# A nanobody interface on a bacterial CdiI immunity protein

The surface covered by the nanobody consisted of a largely hydrophobic patch between helices, an acidic rim beside it, and a loop presenting phenylalanine and proline side chains. It belonged to a bacterial CdiI immunity protein domain-containing protein. All structures and binding effects described here were predicted by computation, and none was measured experimentally.

Target sequence: MKTLADMTFEYIWLMMFGDEDQIAPDYAVQLQESLSLYFNEMTSAEKSALSQAAERARDFLLADPDENGFTPQALVSNEQREMLDAFISGEAFESFL

Starting nanobody: ELQLVESGGGLVQAGGSLTVSCAASGRTFSNFFLGWSRQAPGKERELVAGIAGDDRTEYADSVKGRFTISRDNAKNTLYLQMNSLKPEDTAMYYCAALDLFLFSSGDRSDNLYWGQGTQVTVSG

Backbone model:
């Protein structure tokens, strides 16, 4: 389930935070609004897997600088951090926006 | 495959200005976290400036107010404008790009790209 959860989280991330040149904003909003239909049908195991995927994404994005000095952690927006926290806590499955 | 090539380095006097560039080929920048790191002799490489896909920027305290990062997606090019240069800014400057597409399926080394660097030397 790990790979499917990682893929799912990354596609949600792209829909929410992708460049407008890549995904039209109106279309991205429609896709995001449809997520509640899927979340309502997910099992506890599926929700847990998606929360763990969000935890892995947080660890990737907020990692300390490596030996080459690069990290995106300062560039992760408050909105992006809130999305990560919501999926990690499970709040996203109750009222996704 | 994404390839990054820095240019624009050189010798400049203290108080002067210089712009370094990073041209990308193979892929576009649109979903990348982009940045400039530098490495002075005998020191570890440090992140100097970064820019997100929505053009939010961050700077190391040591360069804040003096350096400006920017990008031109049409030219697939990242820039660092360096003003009020100091001798301690002398370093090899490296362009970095972190691919945020499918990022959690691998480790950061699979998604992180570096250029070969351009030397900036500040005399005086």
């Amino acid at each position: 389930m790990k790979t499917l959860a990682d893929m799912t989280f990354e596609y949600i991330w792209l829909m929410m935070f992708g460049d407008e040149d890549q995904i039209a904003p109106d279309y991205a909003v429609q896709l995001q609004e449809s997520l509640s239909l899927y979340f309502n049908e997910m099992t506890s195991a599926e929700k847990s897997a998606l929360s763990q995927a969000a935890e892995r994404a947080r660890d990737f994005l907020l990692a300390d600088p490596d030996e080459n000095g690069f990290t995106p952690q300062a560039l992760v927006s408050n909105e992006q951090r809130e999305m990560l926290d919501a999926f990690i806590s499970g709040e996203a499955f109750e009222s996704f926006l | 495959e994404l390839q990054l090539v820095e240019s624009g380095g050189g010798l400049v006097q203290a108080g002067g200005s210089l712009t370094v560039s990073c041209a990308a080929s193979g892929r576009t920048f649109s979903n990348f976290f982009l940045g400039w790191s530098r490495q002075a002799p005998g020191k570890e490489r440090e992140l100097v400036a970064g820019i997100a896909g929505d053009d939010r920027t961050e700077y190391a305290d040591s360069v804040k107010g003096r350096f400006t990062i920017s990008r031109d997606n049409a030219k697939n090019t990242l820039y660092l404008q360096m003003n009020s240069l100091k001798p301690e800014d002398t370093a090899m400057y490296y362009c970095a790009a972190l691919d945020l597409f499918l990022f959690s399926s691998g480790d950061r080394s699979d998604n992180l790209y570096w250029g070969q660097g351009t030397q900036v030397t500040v005399s005086g």

Residues are numbered sequentially along each chain, without an antibody numbering scheme. In the starting design, CDR3 placed F103 on the helical patch of target W13, A57, F60 and L61, and S104 against target D6 and E10 on the rim. Binder L47, A96, L98, L112 and W114 surrounded target F70 in the loop, while CDR1 and CDR2 covered the stretch around target L75. Each mutant was made from, and compared with, the best design up to that point, called the parent sequence.

## The helical patch and the CDR2 flank

The first mutant combined E to D at position 58 with F to I at position 103, and predicted affinity increased greatly. In CDR2, the shorter D58 kept target A74 but no longer reached L75. I103 covered the same hydrophobic patch as the phenylalanine while giving up its contacts with target E10. Its neighbour S104 gained packing against target A53 and A57 and a hydrogen bond to the backbone of target D6. A more compact side chain may have let CDR3 settle closer, although neither swap was tested alone. Both were carried forward.

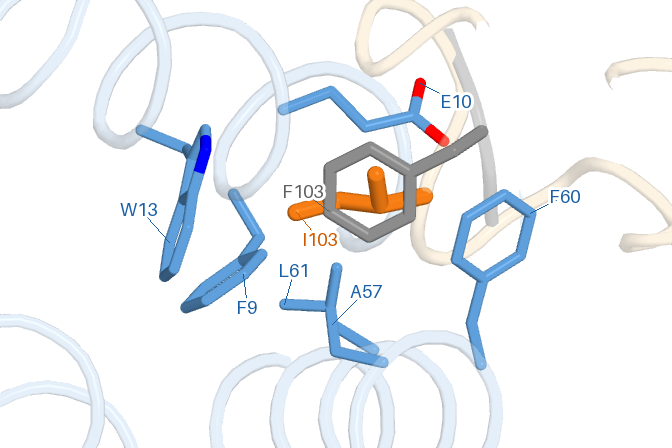
F to I at position 103 among target E10, W13, A57, F60 and L61, with the old side chain gray, the new one orange and target residues blue. Here and below, any dashes link polar atoms that lie close in one sampled model; the discussion ignores those that don't recur across predictions.

With D to Y at position 99 and I to S at position 103, computed binding went down. D99 had only grazed target F60, whereas Y99 lay against target E10 and hydrogen-bonded to it. S103, however, made no lasting contact with the target. The new polar interaction probably could not compensate for leaving the hydrophobic patch uncovered.

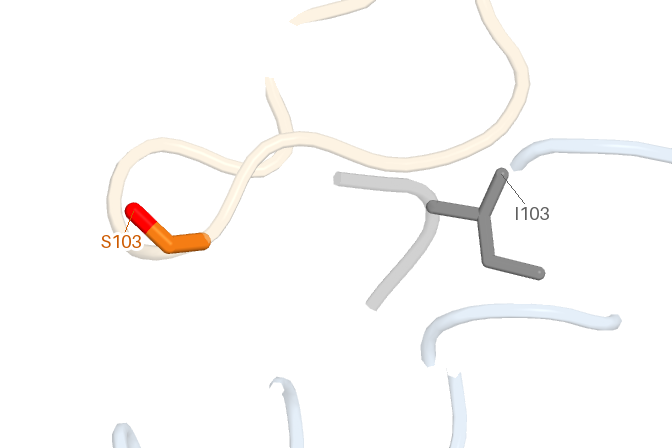
I to S at position 103, with the old binder laid onto the new pose and no target residue near enough to be drawn.

A mutant carrying R to M at position 56 and I to M at position 103 ranked lower. Binder M56 lay against target L75 and S77, but could not donate the hydrogen bond that arginine had made to the L75 backbone. M103 retained the patch and added a backbone hydrogen bond to target E10, while S104 lost its contact with target A53 and its bond to the D6 backbone. Either swap could have been responsible.

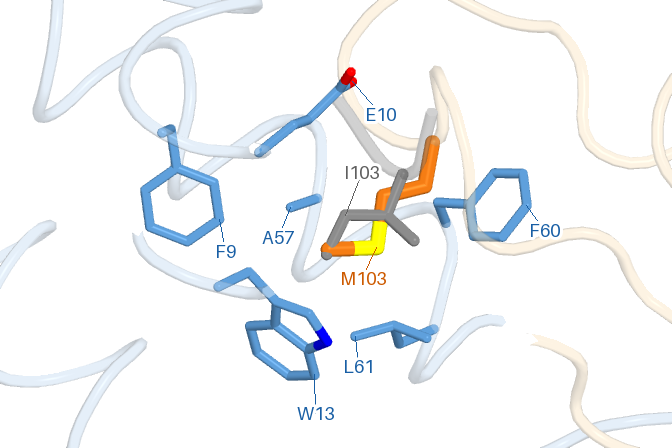
I to M at position 103, with target E10, W13, A57, F60 and L61.

Pairing G to S at position 50 with N to E at position 111 made the modelled interaction much weaker. Position 50 still only brushed target L75, and position 111 still rested on target F60. Nearby contacts shifted, with binder S30 losing target Q22 and binder F33 exchanging target V76 for F70. An added carboxylate may have been unfavorable near this acidic target, but the contacts did not explain so large a drop.

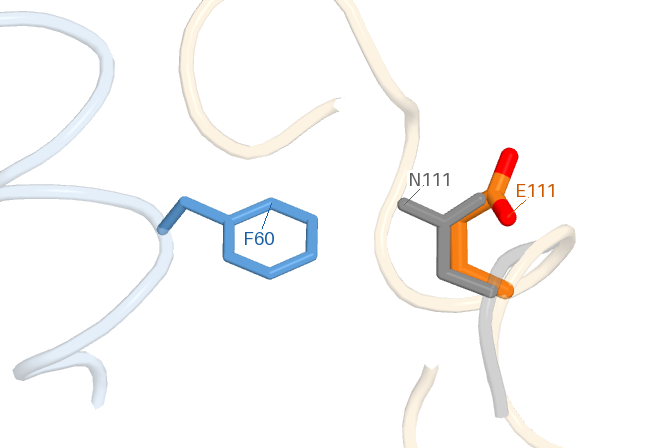
N to E at position 111, beside target F60.

The single swap of I to L at position 103 was predicted to be very harmful. Leucine touched the same hydrophobic residues, and the backbones of binder L102 and L103 gained hydrogen bonds to target E10. Yet S104 lost its side-chain bond to E10, its bond to the target D6 backbone and its packing on target A53. Because leucine and isoleucine are isomers, the result pointed to shape: branching next to the backbone may have helped position the adjacent residue.

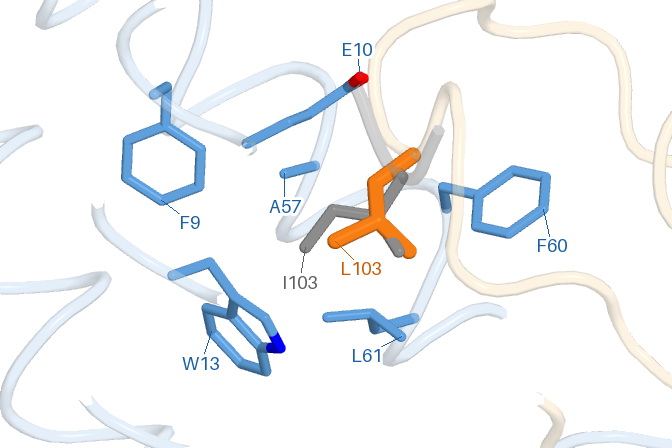
I to L at position 103, surrounded by target E10, W13, A57, F60 and L61.

Predicted affinity decreased sharply with D to Y at position 58 and I to V at position 103. Y58 reached target L75 as well as A74. V103 kept only target A57 from the patch, and S104 came away from target A53 and A57. Valine branches like isoleucine but is one carbon shorter, which suggested that reach mattered too, although the tyrosine may have contributed.

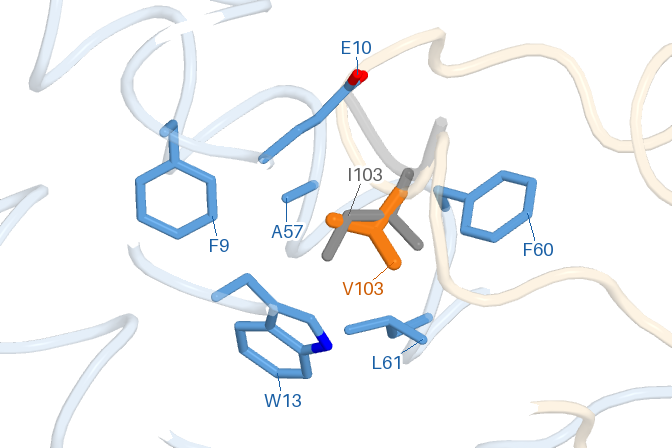
I to V at position 103, shown with target W13, A57, F60 and L61.

## The target loop and the CDR3 tip

When L to Y at position 102 was combined with R to F at position 108, computed binding went up. L102 had rested against target E10, while Y102 only skimmed E10 and F60. R108 had touched target F60 and hydrogen-bonded to the backbones of F60, D64 and F70. F108 replaced those bonds with packing against target F60, A63, F70 and P72. An aromatic ring plausibly suited these nonpolar neighbours and cost less to remove from water than a charged group. The two effects were not separated, and both swaps entered the parent sequence.

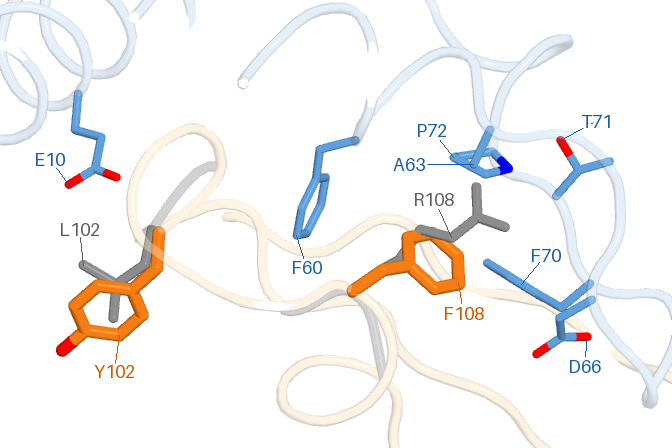
R to F at position 108 and L to Y at position 102, with target E10, F60, A63, F70 and P72.

On its own, G to R at position 50 ranked far lower. The glycine had made slight contact with target L75, and the arginine mutant could not be placed reliably on the target. There may have been too little room for a long, charged side chain, but no dependable contacts were available to confirm this.

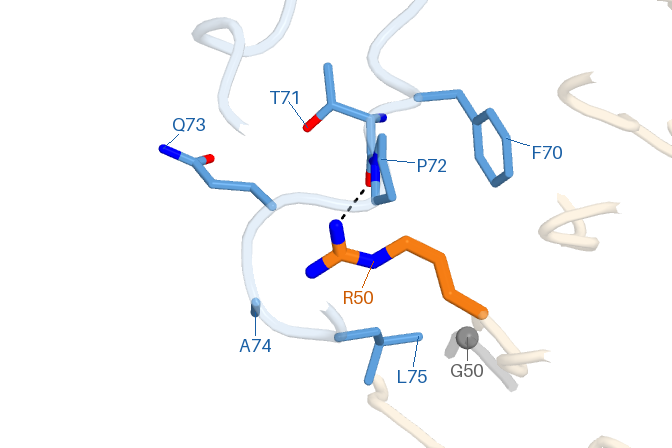
G to R at position 50, near the target segment from F70 to L75.

The modelled interaction became much weaker after Y to W at position 102 and L to W at position 112. In the parent sequence, Y102 had lightly touched the target, and L112 had helped enclose target F70. The mutant had no well-defined binding arrangement, so crowding by either tryptophan remained a conjecture.

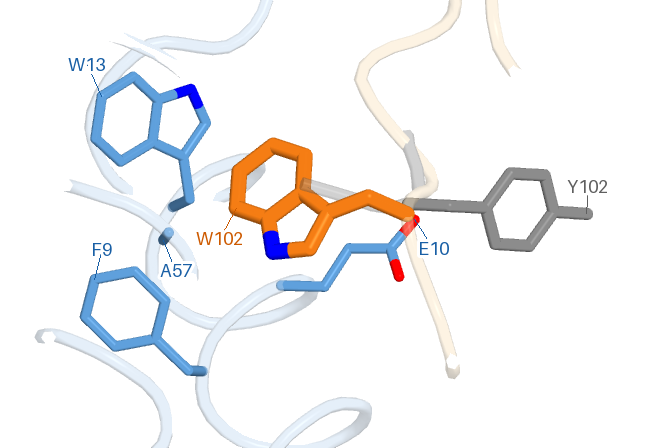
Y to W at position 102, with target F9, E10, W13 and A57.

Combining A to R at position 52 with I to F at position 103 sent computed binding far down. R52 packed against target L75, which alanine had scarcely reached, but binder R56 lost its hold on the L75 backbone and on target S77. F103 covered the patch and extended to target F9 and E10, while S104 lost target A53. Each larger residue thus seemed to gain contacts at a neighbour's expense.

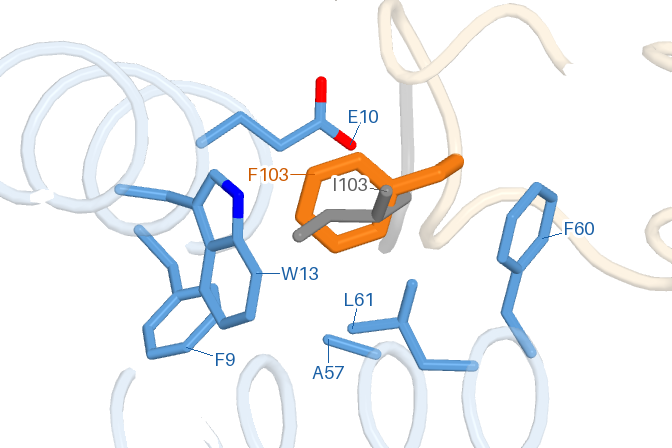
I to F at position 103, among target F9, E10, W13, A57, F60 and L61.

## The acidic rim and the surrounding contacts

The swap of S to T at position 104 was predicted to be helpful. Serine had hydrogen-bonded to target D6 and E10 and touched A53 and A57. Threonine gave up the D6 bonds and the A57 contact, but kept both side-chain and backbone bonds to E10. It also packed against target D6, F9, E10 and A53 and formed a backbone hydrogen bond to target R56. Elsewhere, the I103 backbone bonded to target E10, and F108 reached target T71. The extra methyl group probably improved the fit while preserving a useful hydroxyl, and T104 joined the parent sequence.

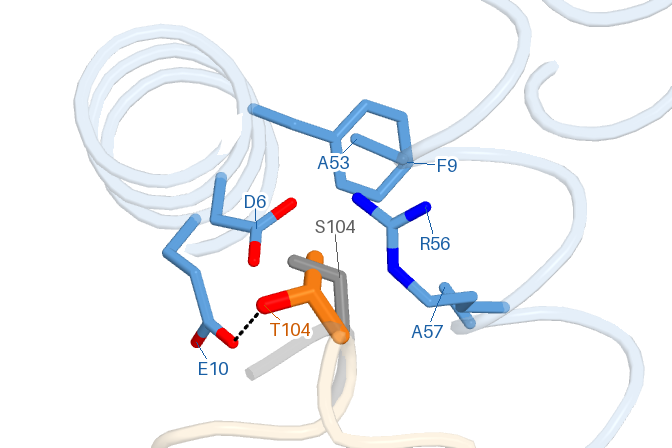
S to T at position 104, with target D6, F9, E10, A53, R56 and A57.

For R to Q at position 56 together with F to I at position 108, predicted affinity decreased greatly. Binder Q56 bonded to the backbone of target A74 instead of L75 and lost target S77. I108 kept target F60, A63 and P72 but lost D66, F70 and T71. Isoleucine apparently could not span the loop as the flat ring had, though the CDR2 swap may have shared in the loss.

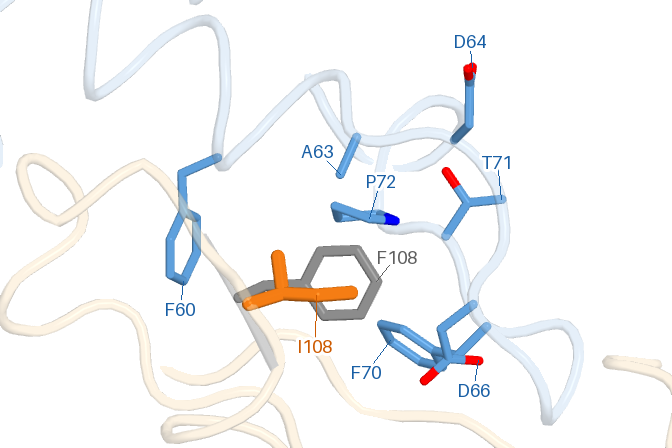
F to I at position 108, beside target F60, A63, D66, F70, T71 and P72.

The mutant with F to W at position 33 and G to Y at position 53 ranked lower. W33 retained target P72, L75 and V76 and added L61. Binder G53 had just grazed target D19, whereas Y53 packed against target F17 and hydrogen-bonded to its backbone and to target Q80. These gains did not account for the outcome, and showed that additional contacts were no guarantee of a better prediction.

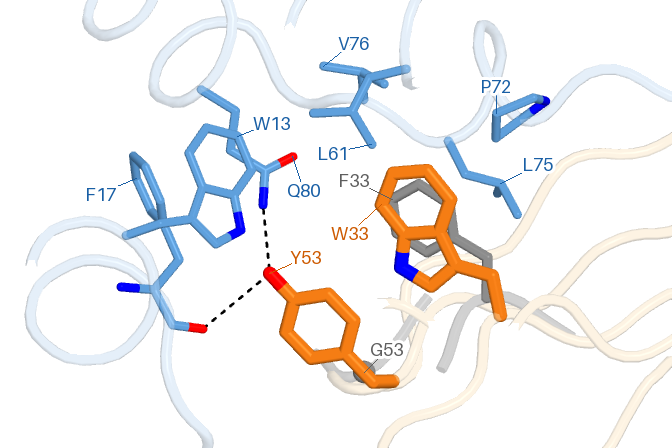
F to W at position 33 and G to Y at position 53, with target F17, L61, P72, L75, V76 and Q80.

Together, D to L at position 58 and T to R at position 104 were predicted to be very harmful. D58 had touched target A74, and T104 had fitted closely against the rim, but the mutant's placement was uncertain. Although arginine might seem a natural partner for target D6 and E10, it may have been too large for this site, which also lay beside the positively charged target R56. The part played by L58 was unresolved.

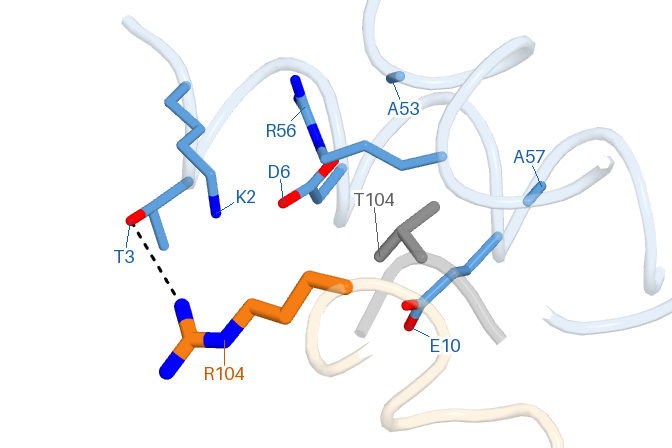
T to R at position 104, near target D6, E10, A53, R56 and A57.

Computed binding went down steeply with I to L at position 51 and F to D at position 108. Position 51 remained in marginal contact with target L75. D108 kept only target F60 and brought its negative charge close to target D66, while T104 lost target F9 and R56. Lost packing and charge repulsion at position 108 offered the likeliest explanation, although that swap was not isolated.

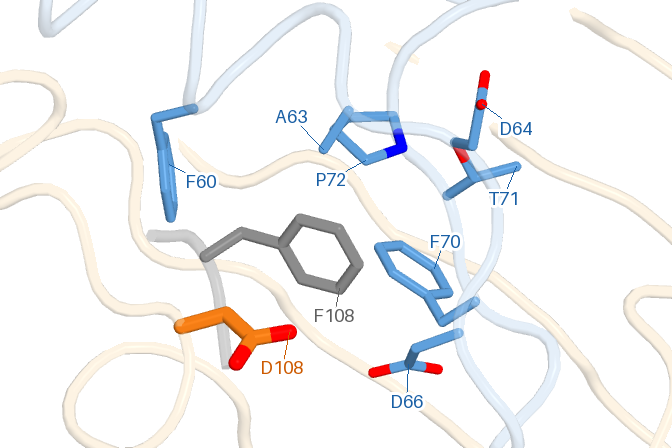
F to D at position 108, with target F60, D64, D66, F70 and P72.

Introducing G to S at position 50 and L to K at position 98 made the modelled interaction far weaker. G50 had lain at the edge of target L75, and L98 had sat against target F60, F70 and P72. No trustworthy arrangement emerged for the mutant. Burying lysine among those rings would probably be costly, but S50 had also appeared in an earlier mutant that ranked far lower.

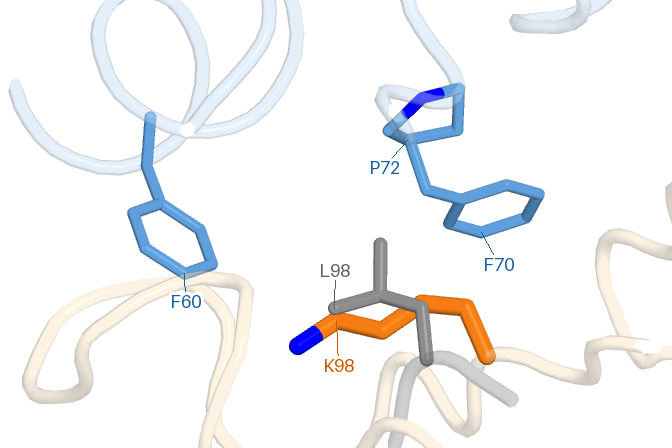
L to K at position 98, with target F60, F70 and P72.

## The interface as a whole

The best design carried E to D at position 58, L to Y at position 102, F to I at position 103, S to T at position 104 and R to F at position 108. It ranked far higher than the starting nanobody, and its interface was predicted with confidence.

Final sequence: ELQLVESGGGLVQAGGSLTVSCAASGRTFSNFFLGWSRQAPGKERELVAGIAGDDRTDYADSVKGRFTISRDNAKNTLYLQMNSLKPEDTAMYYCAALDLFYITSGDFSDNLYWGQGTQVTVSG

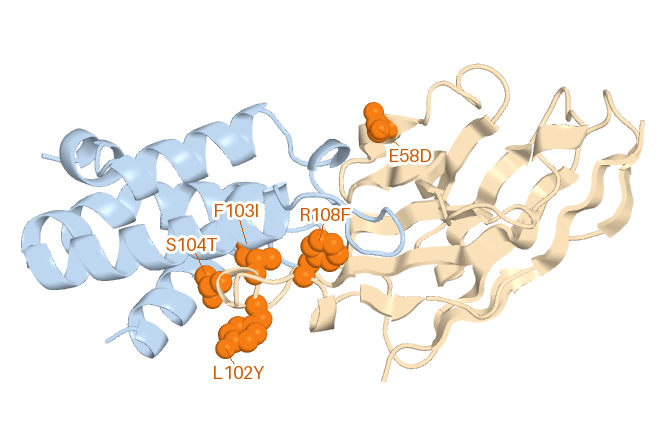
The whole final complex, with the target pale blue, the binder pale orange and side chains that differ from the start as orange spheres.

The predictions favored a closely fitted CDR3. At position 103 they preferred isoleucine on the patch around target W13, A57 and F60, where even leucine fared much worse. At position 104 they preferred threonine, which combined compact packing with hydrogen bonds to target E10. At position 108, phenylalanine suited the surface formed by target F60, A63, F70 and P72, although the evidence for it, as for D58 and Y102, came only from paired swaps.

Around this core, the favored design kept binder L47, A96, L98, L112 and W114 as a nonpolar enclosure for target F70, with binder F33 against target P72, L75 and V76 and binder R56 bonded to the L75 backbone. The predictions argued against arginine in place of the small G50. Less directly, they disfavored short side chains at position 103, charges at positions 98, 104, 108 and 111, and bulk added simply to touch more of the target.